Target, a YolD-like family protein from Priestia: MEQINFILIEALHTNKQVYLTYYKKGQCITEKGFIQFVDFLGNLFVFIDEVFELKNKMRLSELIDVHFT

Starting binder, a nanobody (VHH): QVQLVESGGGLVQAEGSLRLSCLVSGDILSTSAVGWYRQAPGKQREFVARINLEGKIAYADSVRGRFTISKDNSKKTLYLQMGSLQPEDTAVYYCRLKSDSDYWGQGTQVTVSS

This is the structural model for those sequences.
Amino acid sequence: MEQINFILIEALHTNKQVYLTYYKKGQCITEKGFIQFVDFLGNLFVFIDEVFELKNKMRLSELIDVHFT
Amino acid sequence: QVQLVESGGGLVQAEGSLRLSCLVSGDILSTSAVGWYRQAPGKQREFVARINLEGKIAYADSVRGRFTISKDNSKKTLYLQMGSLQPEDTAVYYCRLKSDSDYWGQGTQVTVSS
């Protein structure tokens, strides 16, 4: 938990690309993207995915892993 | 509720062709980003092709020049024309539609025999 939160904050401030692994609709998905917003109290973050270049609004509780590319 | 239904998969010989279809229930195809993914046995699901919201097309390197993504908004259908098929293209193919929500089809099996 603390390592994921640290990487999210660093990625947000540096605008560096990350790999994200998360659950969505019963599936584990890994994608590349850029962190745009993080709200720990609101259980929320936003990333822009590499493929569609769309905002993805996600709950922090759905995020399994994040690391820099 | 939006549903995506793939069809057109099957067994085909190497160098053959198939056209996959993905029927979108609901009137959101024209306002959504869309794409195809595939998953071979024992591998992670991988990107194949997409049309973004601006209408720009991108392909994975492994399929560029052989596959063509298109859509017909009046028929609410996304297509993948697959040519020069090889055994390595064997996979379950999934359509994906992203709008306010993220939708996946159930998949259609493509098997390419040598």
């Amino acid at each position: 938990m603390e390592q994921i939160n640290f990487i999210l904050i660093e990625a947000l401030h540096t605008n560096k690309q990350v790999y994200l692994t998360y659950y969505k609709k019963g599936q584990c998905i890994t994608e590349k993207g850029f962190i745009q917003f993080v709200d720990f109290l609101g259980n929320l973050f936003v990333f822009i995915d590499e493929v569609f270049e769309l905002k993805n609004k996600m709950r922090l509780s759905e995020l399994i892993d994040v690391h820099f590319t | 509720q939006v549903q995506l239904v793939e069809s057109g998969g099957g067994l085909v010989q190497a160098e053959g062709s198939l056209r996959l279809s993905c029927l979108v229930s609901g009137d959101i195809l024209s306002t959504s980003a869309v794409g195809w993914y595939r998953q071979a046995p024992g591998k992670q699901r991988e990107f194949v092709a997409r049309i973004n919201l601006e209408g720009k097309i991108a392909y994975a390197d492994s399929v560029r020049g052989r596959f063509t993504i298109s859509k017909d908004n009046s028929k609410k259908t996304l297509y993948l024309q697959m040519g020069s098929l090889q055994p390595e293209d064997t996979a379950v193919y999934y359509c994906r539609l992203k709008s306010d929500s993220d939708y996946w089809g159930q998949g259609t099996q493509v098997t390419v025999s040598s």

Residues are numbered sequentially along each chain, not by an antibody scheme. All structures and binding effects described here came from a prediction model, and none from a laboratory test.

The site comprised several target strands and an adjoining loop bearing V51 and F52. In the starting design, binder A33, Y37, R50, R96 and K98 surrounded target F52, while binder F47 and R50 lay against target V51. Along the strands, the nanobody reached target K24, Q27, E31, L54 and N56. Each trial was compared with the parent sequence, meaning the best design up to that point.

## Trial 1: position 102

The substitution was D to F at position 102 in the binder's CDR3, where the aspartate had rested against target K24. The result was a predicted loss. The variant had no reliable pose, leaving the cause unclear, though it had given up a negative charge beside a lysine.

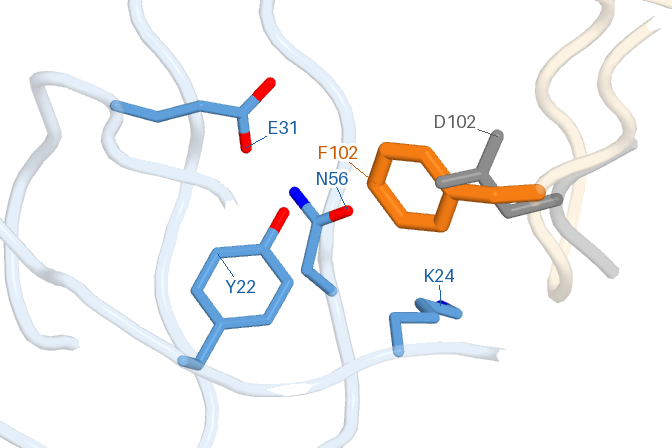
D to F at position 102, overlaid on the parent's pose near target Y22, K24, E31 and N56, with the old side chain gray, the new orange and the target blue. Here and below, any dashes link polar atoms that lie close in one sampled model; a bond that most other predictions lack is treated as absent in the text.

## Trial 2: position 102

D to W at position 102 put a still larger ring in place of the aspartate touching target K24. This variant was predicted to bind more weakly. It could not be placed with confidence, so no contacts accounted for the loss.

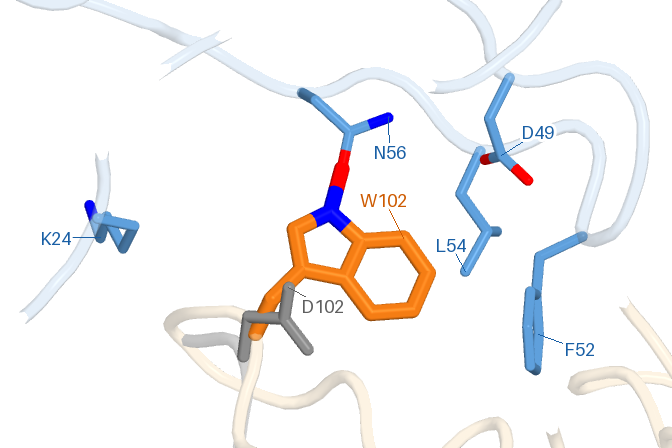
D to W at position 102, with target K24, D49, F52, L54 and N56.

## Trial 3: position 98

K to M at position 98 changed a CDR3 lysine that lay against target F52 and L54 and hydrogen-bonded to N56. A predicted loss followed, with an uncertain pose. Methionine keeps a long nonpolar chain but lacks the amino group, so the hydrogen bond may have mattered in this parent.

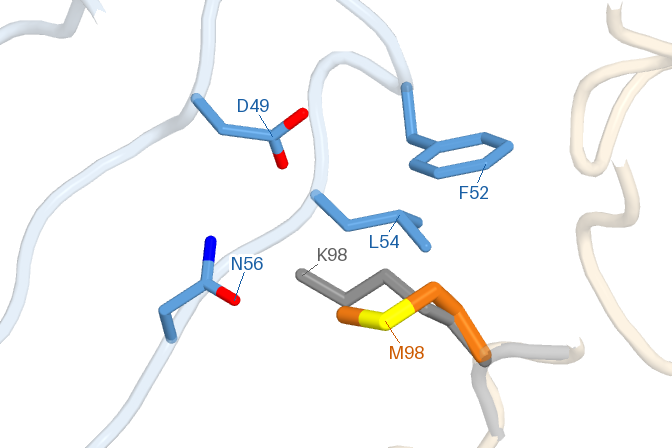
K to M at position 98, overlaid on the parent's pose near target D49, F52, L54 and N56.

## Trial 4: position 102

D to S at position 102 made the residue next to target K24 small and neutral. Predicted binding weakened, and no dependable pose emerged. Added bulk therefore seemed unlikely to be the whole explanation for the earlier losses here.

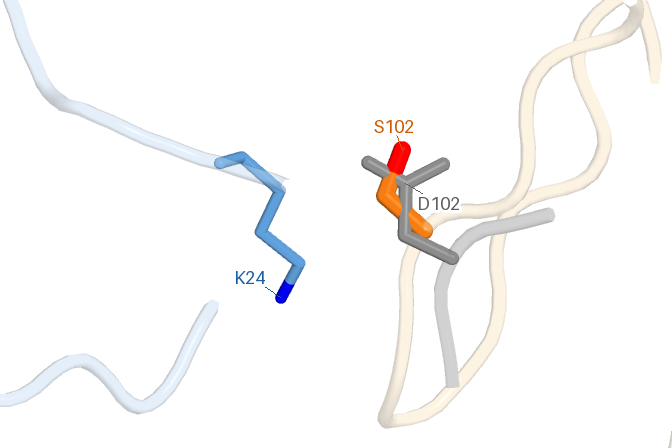
D to S at position 102, with target K24.

## Trial 5: position 103

The substitution was Y to W at position 103, a CDR3 residue with no consistent target contact. Predicted binding was essentially unchanged, and the parent sequence was kept. The tryptophan found no stable partner either, suggesting that this side chain contributed little to the interface.

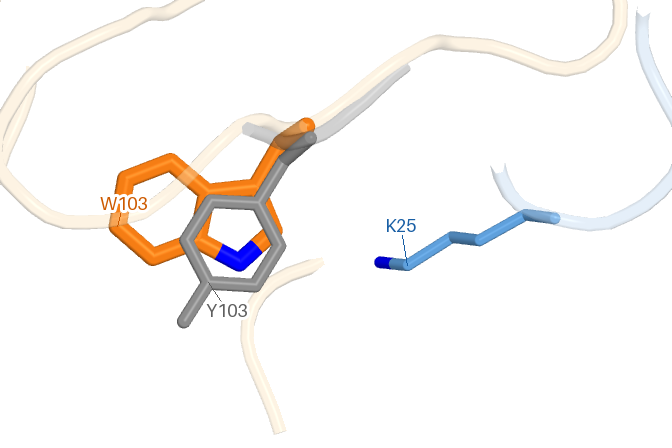
Y to W at position 103, with target K25.

## Trial 6: position 50

R to Q at position 50 replaced a CDR2 arginine that packed against target V51 and F52 and hydrogen-bonded to the V51 backbone. The variant was predicted to bind more weakly. Its pose was unresolved, but the shorter glutamine may have covered this loop less well.

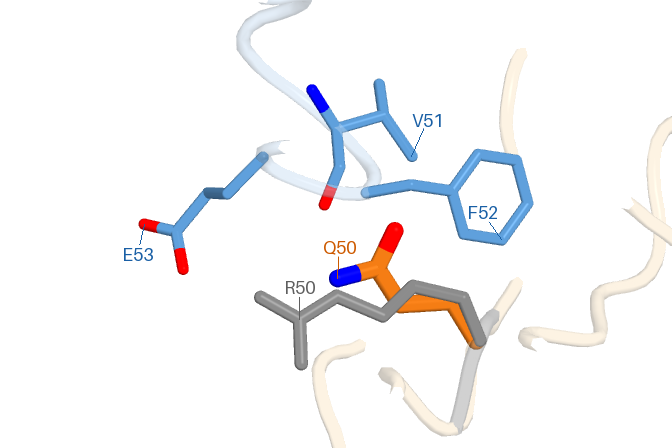
R to Q at position 50, overlaid on the parent's pose near target V51, F52 and E53.

## Trial 7: positions 33, 52, 96 and 102

This trial combined A to S at position 33, N to G at position 52, R to H at position 96 and D to N at position 102. Binder A33 and R96 had touched target F52, with R96 also forming a salt bridge to E31. Binder N52 had grazed target F52 and E53, and D102 had met K24.

Together they gave a predicted loss and no trustworthy pose. Disrupting the salt bridge was one possible cause, but no substitution could be singled out.

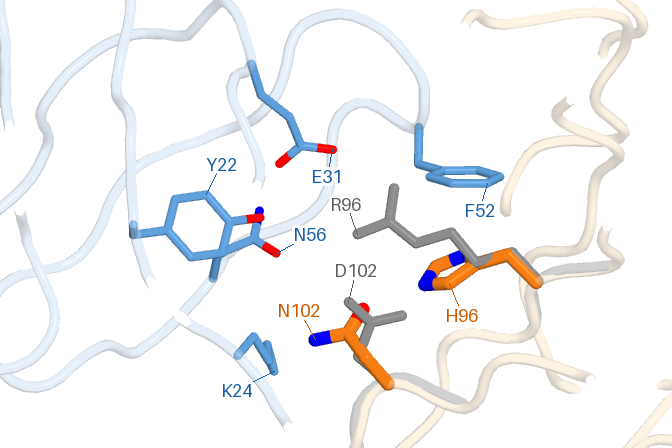
D to N at position 102 and R to H at position 96, overlaid on the parent's pose near target Y22, K24, E31, F52 and N56.

## Trial 8: position 98

K to E at position 98 reversed the charge of the residue contacting target F52, L54 and N56. The outcome was a predicted loss, without a settled pose. A carboxylate plausibly suited the nonpolar F52 and L54 poorly, especially with target D49 nearby.

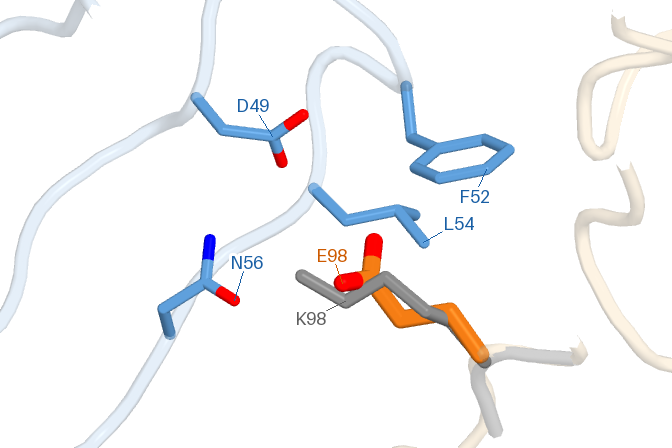
K to E at position 98, overlaid on the parent's pose near target D49, F52, L54 and N56.

## Trial 9: positions 31, 52, 98 and 102

The substitutions were T to S at position 31, N to M at position 52, K to M at position 98 and D to F at position 102. Binder T31 in CDR1 had lacked a regular contact, and N52 in CDR2 had only brushed target F52 and E53. K98 had contacted target F52, L54 and N56, while D102 had touched K24.

The variant was predicted to bind far more tightly and became the parent sequence, carrying all four substitutions forward.

Binder M52 now packed against target F52, and M98 against F52 and L54. F102 spread across target Y22, K24, N56 and M58, while S31 stayed out of contact. In the framework, binder Y37, Q44 and R45 gained contacts with target V51, T30 and I29, respectively. Binder L53 lost touch with target L54, as did R96 with target F52.

Broader burial of nonpolar surface probably helped. Yet M98 and F102 had each been a predicted loss alone, so their value apparently depended on accompanying changes, and no one substitution could take the credit.

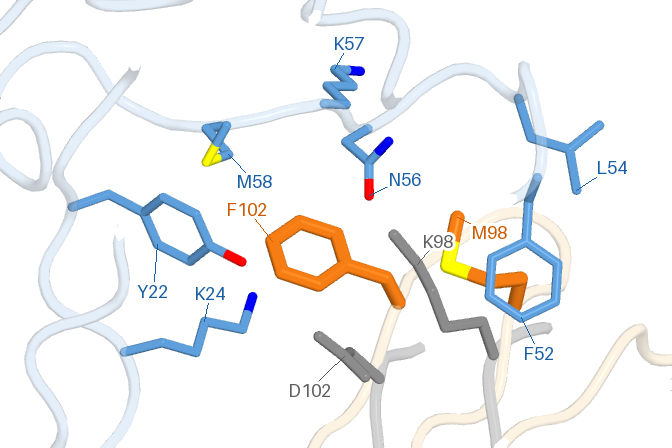
K to M at position 98 and D to F at position 102, with target Y22, K24, F52, L54, N56, K57 and M58.

## Trial 10: positions 33, 50, 98 and 102

This variant carried A to V at position 33, R to S at position 50, M to Y at position 98 and F to W at position 102. The first three old residues had all touched target F52, and F102 had covered target Y22, K24, N56 and M58.

A large predicted loss resulted, with no credible pose. Enlarging three side chains while shortening the arginine may have spoiled the fit.

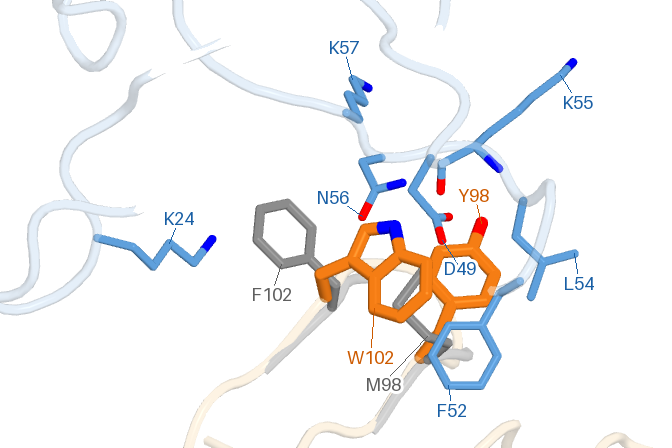
F to W at position 102 and M to Y at position 98, overlaid on the parent's pose near target K24, D49, F52, L54, K55, N56 and K57.

## Trial 11: position 101

S to D at position 101 altered a CDR3 serine that had no lasting target contact. This brought a predicted gain, and the variant became the parent sequence.

D101 formed a salt bridge with target K24, and the backbone of binder F102 gained a hydrogen bond to the same lysine. Binder Y94 lost its contact with target Q27. The likely benefit was a partner for the lysine's charge that left the neighboring phenylalanine's packing intact.

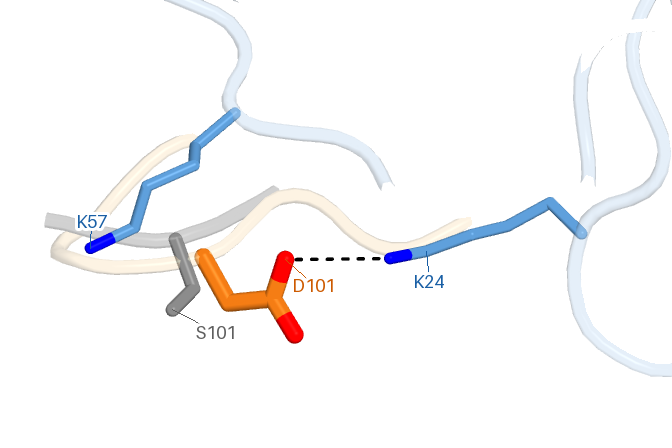
S to D at position 101, with target K24 and K57.

## Trial 12: position 102

F to L at position 102 replaced the ring that covered target Y22, K24, N56 and M58, at a residue whose backbone hydrogen-bonded to K24. The variant was predicted to bind much more weakly.

Leucine touched the same residues plus target F47, but the backbone bond disappeared. Elsewhere, the binder's V2 backbone hydrogen-bonded to target K25, R50 bonded to the target V51 backbone, and Y94 again met target Q27. These additions did not explain the loss. Perhaps the flat ring fitted the strand surface better than a branched chain could.

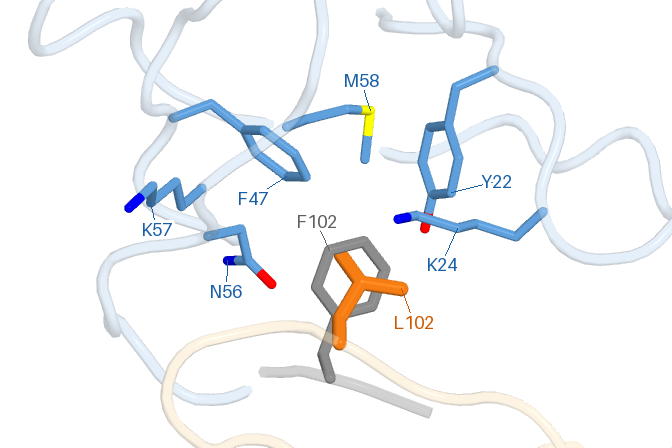
F to L at position 102, with target Y22, K24, F47, N56, K57 and M58.

## Trial 13: positions 98, 100, 101 and 102

CDR3 received M to K at position 98, D to S at position 100, D to S at position 101 and F to S at position 102. M98 had lain against target F52 and L54, D100 had no steady partner, and D101 and F102 had engaged target K24.

Predicted binding fell sharply, and the pose became uncertain. Removing the salt bridge and the aromatic packing together probably contributed.

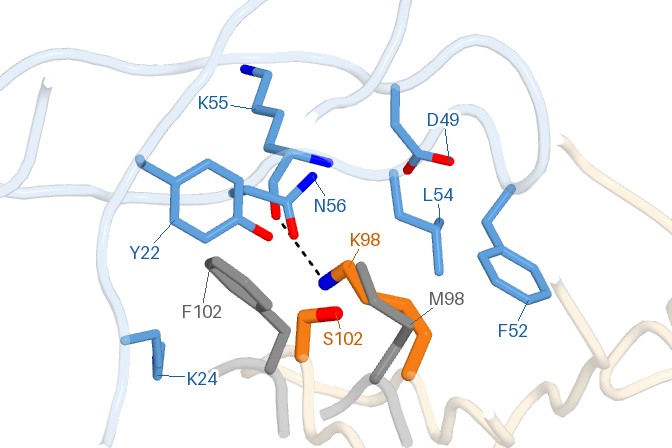
M to K at position 98 and F to S at position 102, with target Y22, K24, D49, F52, L54, K55 and N56.

## Trial 14: positions 50, 51, 96 and 102

The trial joined R to K at position 50, I to S at position 51, R to Q at position 96 and F to W at position 102. Binder R50 had contacted target V51 and F52, and I51 had skimmed F52. R96 had bonded to target E31 and N56, with F102 on the patch around Y22.

The predicted loss was large, and no pose was reliable. Glutamine could not preserve the salt bridge, though any of the four substitutions might have contributed.

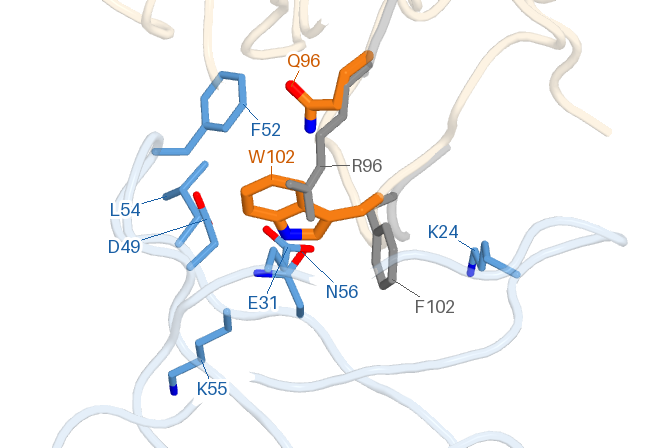
F to W at position 102 and R to Q at position 96, overlaid on the parent's pose near target K24, E31, D49, F52, L54, K55 and N56.

## Trial 15: positions 33, 96, 98 and 102

The substitutions were A to L at position 33, R to L at position 96, M to W at position 98 and F to E at position 102. A33 and M98 had flanked target F52, R96 had paired with E31, and F102 had covered the Y22 patch.

Much weaker binding was predicted, with the placement unresolved. Crowding around target F52, a lost salt bridge and a charge on the patch were all plausible causes.

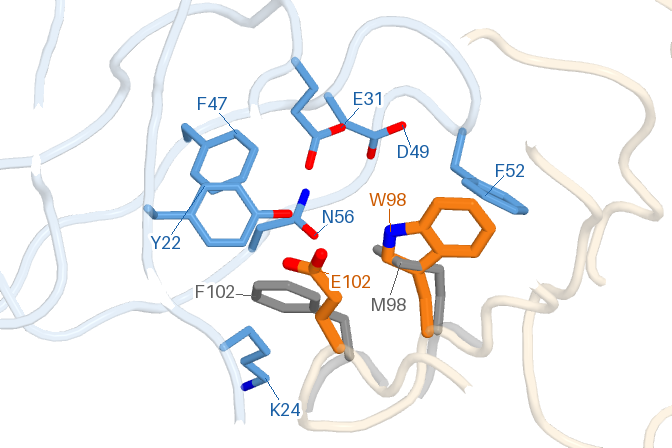
M to W at position 98 and F to E at position 102, overlaid on the parent's pose near target Y22, K24, E31, F47, D49, F52 and N56.

## Trial 16: positions 34, 35, 50 and 102

This variant had V to I at position 34, G to V at position 35, R to Y at position 50 and F to P at position 102. V34 and G35 in CDR1 had lightly touched target F52, R50 had lain against V51 and F52, and F102 had occupied the Y22 patch.

The result was a large predicted loss. The nanobody adopted a different pose, with V35 against target I64, Y50 against T21 and C28, P102 grazing S61, and I34 without a regular contact. Bulk near target F52 or proline's backbone constraint may have disfavored the original arrangement.

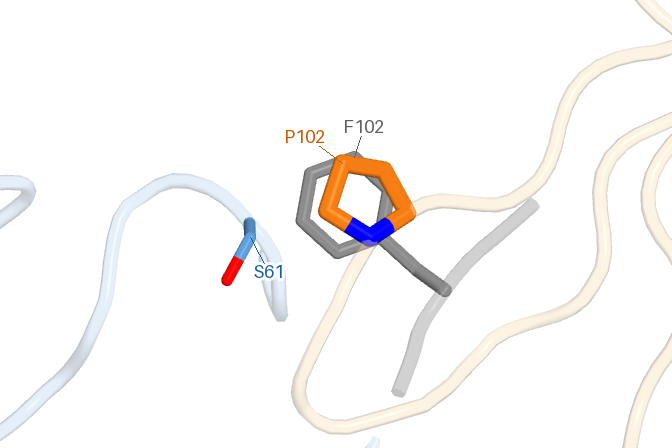
F to P at position 102 near target S61, with the parent binder overlaid on the variant's pose.

## Trial 17: positions 34, 96, 98 and 102

The trial combined V to E at position 34, R to E at position 96, M to R at position 98 and F to W at position 102. V34 had brushed target F52, R96 had bonded to E31 and N56, M98 had touched F52 and L54, and F102 had covered the Y22 patch.

Binding was predicted to be far weaker, and no convincing pose was found. Repulsion between binder E96 and target E31 was one possibility among several.

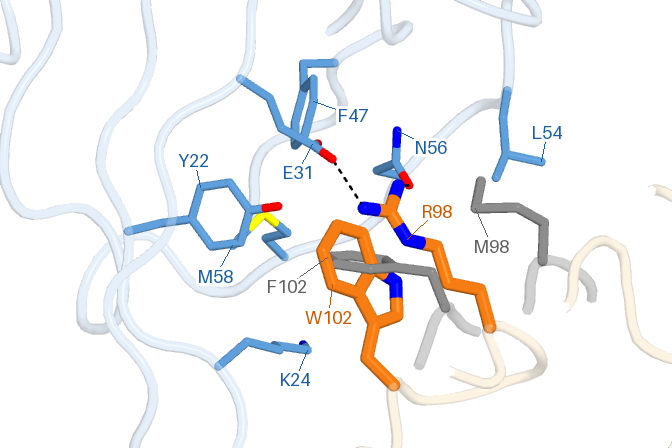
F to W at position 102 and M to R at position 98, with target Y22, K24, E31, F47, L54, N56 and M58.

## The resulting design

The best design came from trial 11: QVQLVESGGGLVQAEGSLRLSCLVSGDILSSSAVGWYRQAPGKQREFVARIMLEGKIAYADSVRGRFTISKDNSKKTLYLQMGSLQPEDTAVYYCRLMSDDFYWGQGTQVTVSS

It differed from the start by S31, M52, M98, D101 and F102. It was predicted to bind far more tightly, with a confidently modelled interface.

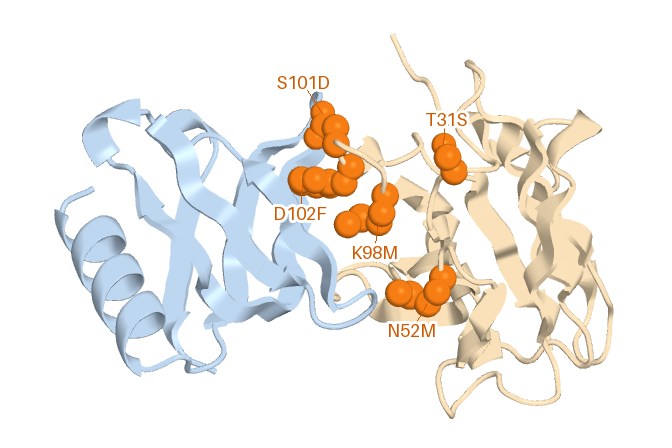
The whole complex, with the target pale blue, the binder pale orange and side chains that differ from the start as orange spheres.

## What the predictions favored

At the target's V51–F52 loop, the predictions favored a largely nonpolar enclosure: small A33, aromatic Y37 and F47, the long chain of R50, and flexible M52 and M98. On the strands, they favored phenylalanine at binder position 102 over target Y22, K24, N56 and M58. That ring and the two methionines arrived as a set and are best kept together.

Charges were favored where they had partners, with binder D101 at target K24 and R96 at target E31 and N56. The framework completed the interface, with Q44 against target T30, R45 and the G105 backbone bonded to Q27, and W104 meeting Y22 and I29.

The predictions argued against swapping F102 for leucine, replacing R50 with glutamine or placing glutamate at position 98. On evidence from combined substitutions only, they also discouraged removing R96, crowding target F52 with larger side chains, or exchanging F102 for tryptophan, proline or a polar residue.